# A minibinder interface with the pine marten double-headed protease inhibitor

The starting design is a helical, 77-residue minibinder set against the double-headed protease inhibitor from the submandibular gland of Martes martes. All structures and binding outcomes here are computed rather than measured.

Target sequence: APPPVGDQAGGRKVDCFKYNTTGSAFACTRHERPVCGTDHRTYSNECMFCMLTQNKGFGVRILQDNECDIECTQYSDMCTMEYLPLCGSDGKNYSNKCLFCNAVMGSRGALFLAKHGQCQSP

Starting design: GLSLLEIAKIIAKKYKGKFARDLIEYGEYVEEKGTEEEIRNFAQMLYNWVMDDDIYFIFDDEELRELLKEALEEVLR

Predicted complex (target, then binder):
Amino acid sequence: APPPVGDQAGGRKVDCFKYNTTGSAFACTRHERPVCGTDHRTYSNECMFCMLTQNKGFGVRILQDNECDIECTQYSDMCTMEYLPLCGSDGKNYSNKCLFCNAVMGSRGALFLAKHGQCQSP
Amino acid sequence: GLSLLEIAKIIAKKYKGKFARDLIEYGEYVEEKGTEEEIRNFAQMLYNWVMDDDIYFIFDDEELRELLKEALEEVLR
């Protein structure tokens, strides 16, 4: 096999088959141990992350082992014009959370938060 | 009877926050696009939850619990 080309996507990949026992359903518990996916959604625990992301058609990774700083759960056709900028992992400024989240949801895992504020700020 | 999504919503009413949202989202996926295997696996997961003593601790309505048990047994038959 060719050597792996470095995938520059952030986050860590999760070994989900440990939650999918042979011949049985996922054995997820209801305990809250939130994780943030690179899709900027908080999942209630890693098992639920695995169950919900296995069918998305693109790889979702764990961005952080806590709730997301910025939660992106719904696309909005009607973003407000407020200015509270965010810097995307693509190096672009997004004027507010709504615009950032719309872009995240269209990115199929390629876009996530690099930092709060403008990309060029100290 | 009750559909798997309706059962998931009933269970979700007993929880707050992210778990309830995750459960309903998966139930919606299963109802719209679930394969036979996904439907059965989801039903089995919900059944295990309904029968779990820890879940009973949250379900204080034994009549509701029995209704959910029966509905899930039909799917798993």

Target residues are labelled as such, and all others belong to the binder. Binder helix 2 supplies most of the interface. Lys18, Arg21, Asp22 and Glu25 meet a polar patch around target Arg41, Thr42, Ser44, Glu67 and Glu71, while Phe19 and Tyr26 cover the hydrophobic target residues Met48, Met51 and Leu52. Tyr15 and Trp49 engage the target loop bearing Cys28 and Arg30, and Tyr29 and Glu38 reach target Asn55.

Each candidate is built on and compared with the baseline, the best design so far.

## The target's Arg30 loop, polar strand and Asn55 edge

Candidate 1 combines Tyr15 to Trp, Trp49 to Ser and Asp54 to Lys, and its predicted hold on the target is probably looser. Trp15 still rests against target Arg30 but lacks the tyrosine's hydrogen bond. Ser49 loses the bond to the target Cys28 backbone, and Lys54 makes no lasting contact. The missing hydrogen bonds may account for the result.

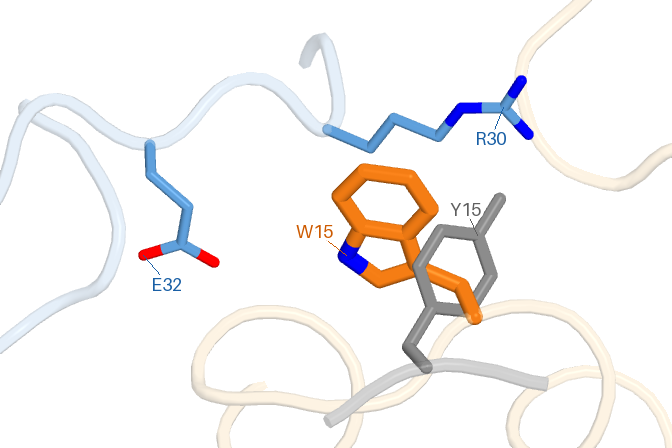
Tyr15 to Trp near target Arg30 and Glu32, with the old side chain gray, the new one orange and target residues blue. Dashes in these pictures mark polar contacts in a single prediction; the text goes by what most predictions agree on, which may be fewer bonds.

Candidate 2, with Lys18 to Thr, Glu25 to Asp and Tyr26 to Val, seems neutral for predicted binding. Thr18 gives up the salt bridge to target Glu67 but lies along target Thr42, Tyr43 and Ser44. The shorter Asp25 still pairs with target Arg41, and Val26 still covers target Met51 and Leu52. Phe19 leaves target Met48 without evident net cost.

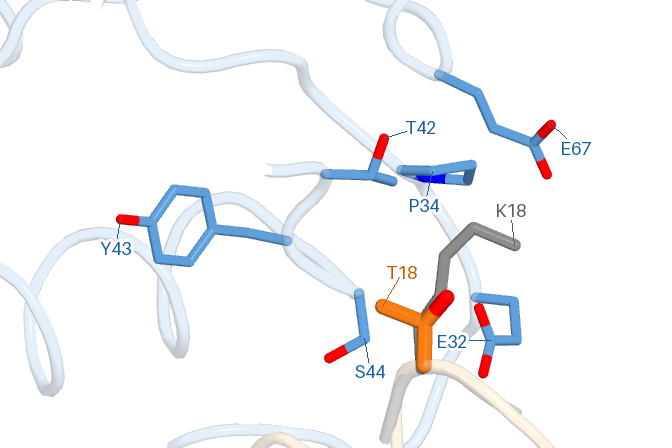
Lys18 to Thr beside target Thr42, Tyr43, Ser44 and Glu67.

In candidate 3, Tyr29 to Asn, Glu38 to Ser and Ile58 to Glu leave the computed stability of the complex about the same. Both contacts with target Asn55 disappear, as does a faint one between position 58 and target Arg30. Either these matter little, or a new hydrogen bond from Asn41 to the target Phe26 backbone compensates.

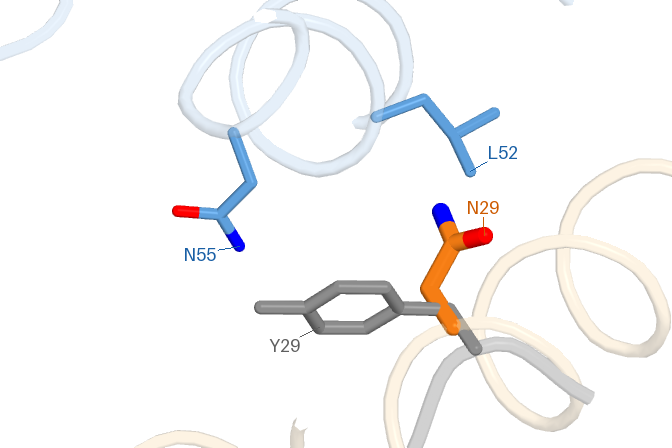
Tyr29 to Asn near target Leu52 and Asn55.

## The center of binder helix 2

Candidate 4 carries Phe19 to His, Asp22 to Trp and Tyr29 to His, and its predicted hold is far looser. No reliable pose emerges, so new contacts cannot be read. Plausibly, tryptophan is too bulky for the site where Asp22 bonds to target Arg41 and Ser44, though either histidine could share the blame.

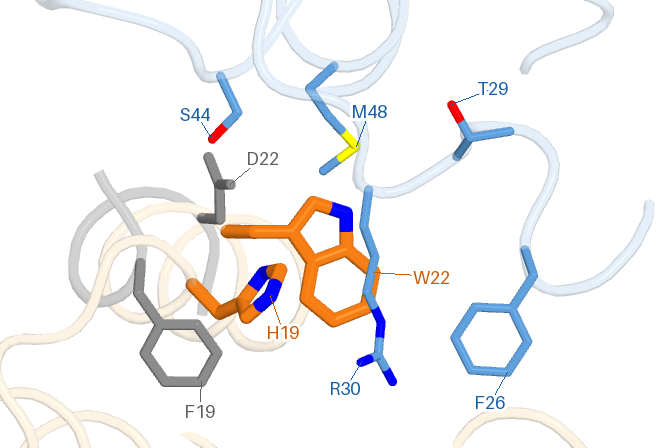
Asp22 to Trp and Phe19 to His near target Arg30, Ser44 and Met48, with the old binder superposed on the new pose.

Candidate 5, with Tyr15 to Glu, Arg21 to Glu and Tyr26 to Phe, appears to make little difference to modelled binding. Glu15 forms a salt bridge with target Arg30, and Phe26 preserves the hydrophobic packing without a hydroxyl. Glu21 loses the arginine's links to target Glu71 and the target Thr42 backbone. The pose shifts, however, and Lys18 takes over that backbone bond, perhaps cushioning the loss.

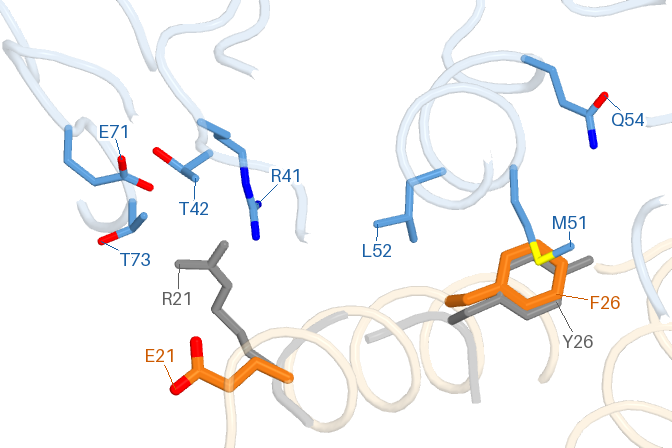
Tyr26 to Phe and Arg21 to Glu with target Thr42, Met51, Leu52 and Glu71.

In candidate 6, Arg21 to Glu, Asp22 to Leu and Phe59 to Ile are predicted to destabilize the complex. Leu22 fits against target Met48 and Leu52 but loses the hydrogen bonds to target Ser44 and the salt bridge to target Arg41. Glu21 again disengages, and position 59 stays out of contact. Since Glu21 is tolerated in candidate 5, losing Asp22 is the likelier cause.

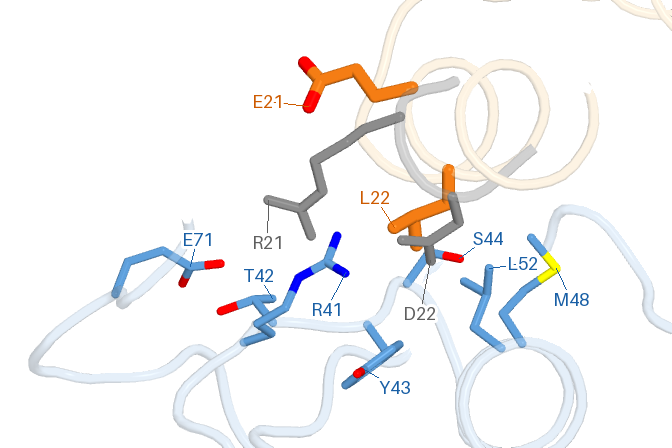
Asp22 to Leu and Arg21 to Glu with target Arg41, Ser44, Met48 and Glu71.

## Along the target loop from Ser24 to Glu32

Candidate 7 combines Tyr15 to Leu, Phe19 to Met and Glu36 to Lys, and its predicted hold is tighter. Met19 keeps the contacts with target Arg30 and Met48, adds target Ser44, and hydrogen-bonds through its own backbone to target Glu32. Leu15 only grazes target Arg30, which now pairs with binder Asp52, while Lys36 has no stable partner. Flexible methionine may fit here better than a rigid ring, although its effect is not isolated. All three edits enter the baseline.

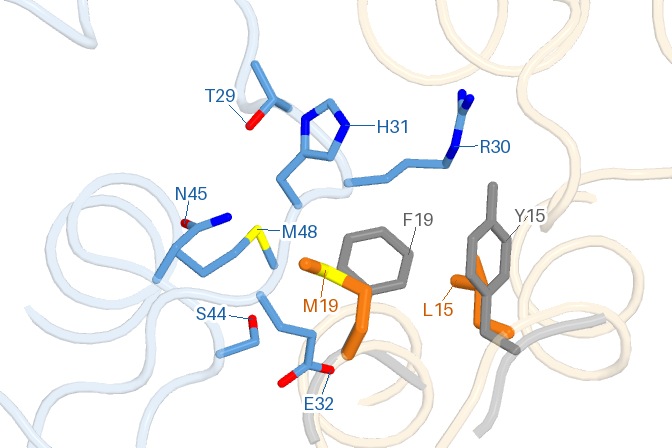
Phe19 to Met and Tyr15 to Leu among target Arg30, Glu32, Ser44 and Met48.

Candidate 8, with Asn41 to Gly, Leu64 to Ile and Leu76 to Ile, improves predicted binding. Asn41 brushes target Ser24 and Ala25, and Gly41 sits just as lightly on target Ala25 and Phe26. Neither isoleucine engages the target. Removing a side chain might give the target loop room, but the contacts do not explain the gain. This candidate becomes the baseline.

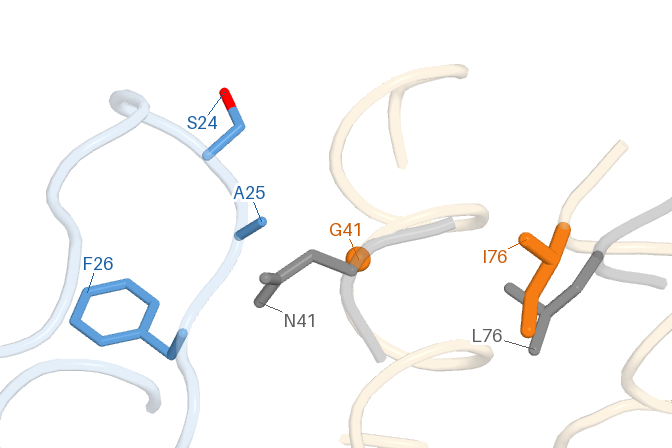
Asn41 to Gly and Leu76 to Ile, shown with target Ser24, Ala25 and Phe26.

## The target's polar strand and neighboring helix

In candidate 9, Arg21 to Glu and Glu38 to Gln leave computed stability essentially unchanged. Position 21 disengages, and Lys18 again picks up the target Thr42 backbone. Gln38 loses the hydrogen bond to target Asn55. Asp22 also loses its salt bridge to target Arg41, suggesting that this pairing alone is not decisive.

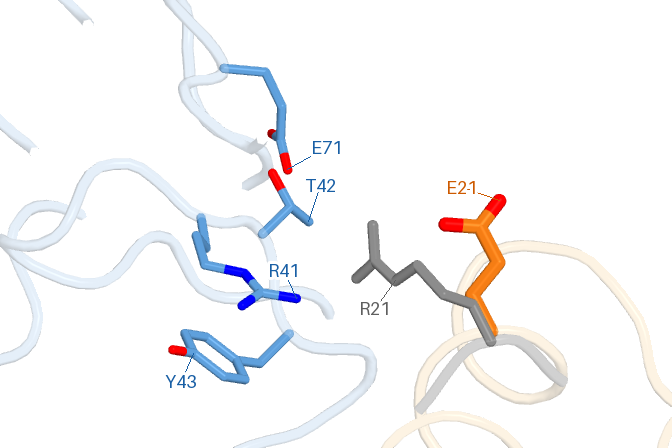
Arg21 to Glu near target Arg41, Thr42, Tyr43 and Glu71.

Candidate 10 carries Leu15 to Tyr, Arg21 to Glu and Tyr26 to Val, and is expected to hold the target more loosely. Tyr15 leans on target Arg30, Glu21 lacks a partner, and Val26 retains target Met51 and Leu52. Elsewhere, Met19 parts from target Met48, Asp22 loses its bridge to target Arg41, and Glu38 its bond to target Asn55. Glu21 and Val26 each appear in neutral candidates, so their combination, or the changed surroundings, may be responsible.

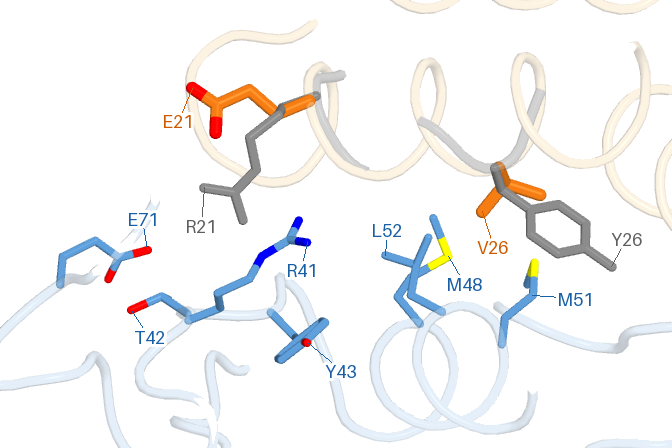
Tyr26 to Val and Arg21 to Glu with target Arg41, Met48, Met51, Leu52 and Glu71.

## Binder helix 3 and the end of helix 2

In candidate 11, Glu38 to Tyr, Gly41 to Tyr and Trp49 to Ile are predicted to destabilize the complex greatly. The binder cannot be placed with confidence. In the baseline, Trp49 lies across target Cys28, Thr29 and Arg30 and donates a hydrogen bond that an isoleucine side chain cannot. The new tyrosines may also crowd the target near its Ala25 and Asn55.

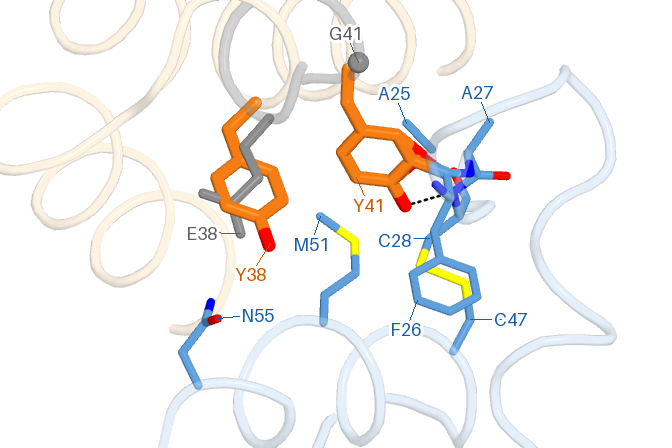
Gly41 to Tyr and Glu38 to Tyr near target Ala25, Phe26, Met51 and Asn55.

Candidate 12, with Gly27 to Ala and Lys33 to Asn, seems neutral for modelled binding. Neither position engages the target before or after. Tyr29 and Glu38 lose their hydrogen bonds to target Asn55, while Asp54 and Ile58 gain contacts with target Arg30, possibly an even trade.

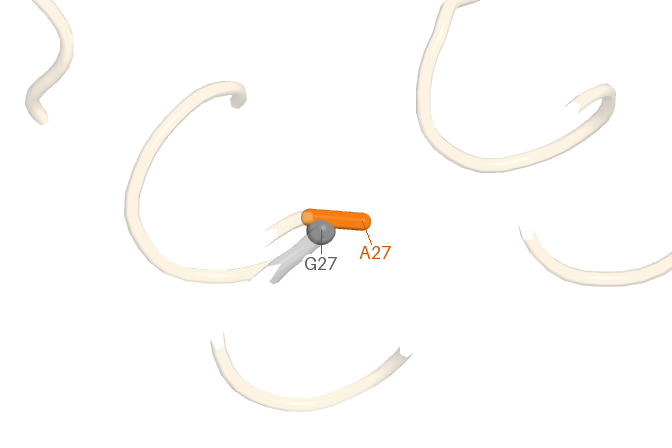
Gly27 to Ala, with no target residue near enough to draw.

## Around target Met48, Met51 and Leu52

Candidate 13 combines Met19 to Leu, Tyr26 to Ile and Tyr29 to Thr, and its predicted hold is far looser. Leu19 loses target Met48 and the backbone bond to target Glu32, and Thr29 falls short of target Asn55. Ile26 still covers the target helix, but Met45 slips off target Met51. The shorter, branched side chains may collectively fit this surface poorly.

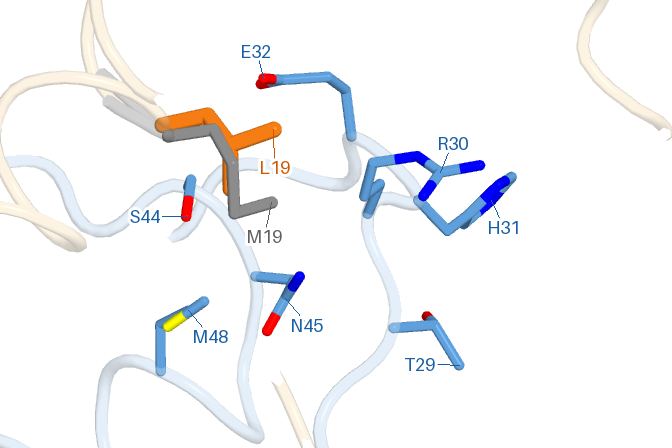
Met19 to Leu among target Arg30, Glu32, Ser44 and Met48.

Candidate 14, with Arg21 to Gln and Tyr26 to Val, hurts predicted binding. Gln21 finds no lasting partner, while Val26 keeps target Met51 and Leu52. Met19, Asp22 and Glu38 lose the same contacts as in candidate 10. Because glutamine is uncharged, the common cause is probably the joint removal of Arg21 and the ring at position 26, rather than added negative charge.

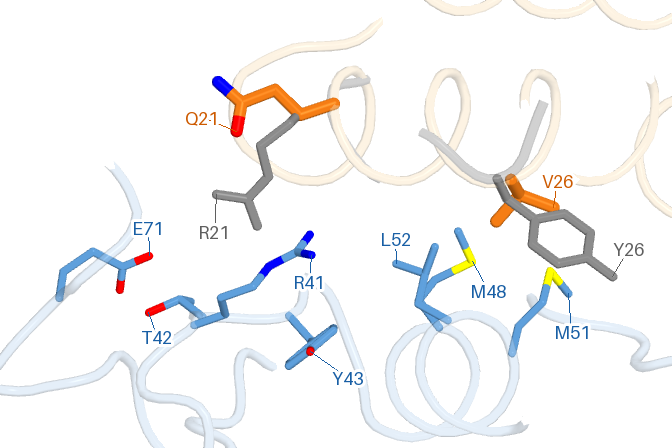
Tyr26 to Val and Arg21 to Gln with target Arg41, Met48, Met51, Leu52 and Glu71.

In candidate 15, Ser3 to Thr and Leu23 to Val slightly stabilize the computed complex. Position 3 has no steady partner, and Val23, like the leucine, only skims target Met48. Lys18 gains packing against target Glu67, but the edited sites offer no clear explanation. Both edits are kept.

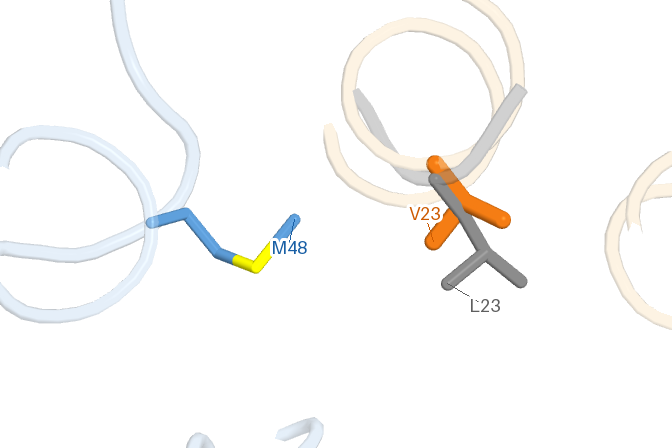
Leu23 to Val beside target Met48.

## The assembled interface

Candidate 15 is the best design overall, carrying Ser3 to Thr, Tyr15 to Leu, Phe19 to Met, Leu23 to Val, Glu36 to Lys, Asn41 to Gly, Leu64 to Ile and Leu76 to Ile. Its predicted binding is far better than that of the starting design, with moderate confidence in the modelled interface.

Final design: GLTLLEIAKIIAKKLKGKMARDVIEYGEYVEEKGTKEEIRGFAQMLYNWVMDDDIYFIFDDEEIRELLKEALEEVIR

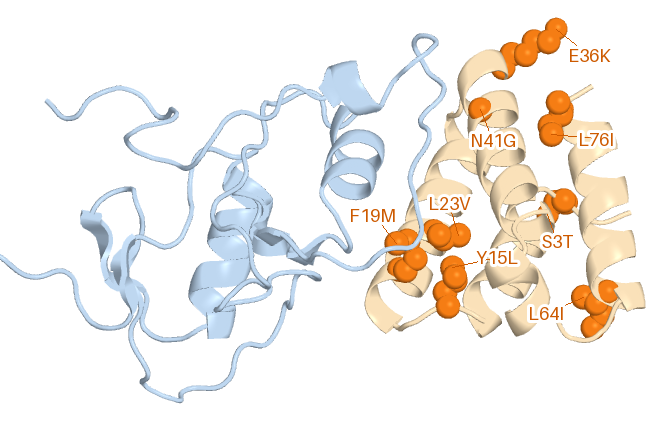
The final complex, with the target pale blue, the binder pale orange and side chains that differ from the start as orange spheres.

The predictions favor a helix that serves both the target's polar strand and its hydrophobic helix. Position 22 appears to need a small hydrogen-bond acceptor such as Asp for target Ser44, with an acid at 25 facing target Arg41. Flexible, hydrophobic Met at 19 spans target Arg30, Ser44 and Met48, and an aromatic ring at 26 is the safer cover for target Met51 and Leu52. Along the target loop, the favored designs have Leu15, Met45, Trp49 and no side chain at 41. Lys18, Arg21 and the contacts with target Asn55 appear replaceable in some settings.

The predictions disfavor combinations that put a large hydrophobic residue at 22, remove Trp49, place tyrosines at 38 and 41, shorten 19, 26 and 29 together, or give up both Arg21 and the ring at 26. Every candidate carries several edits, so these preferences for individual positions remain inferences.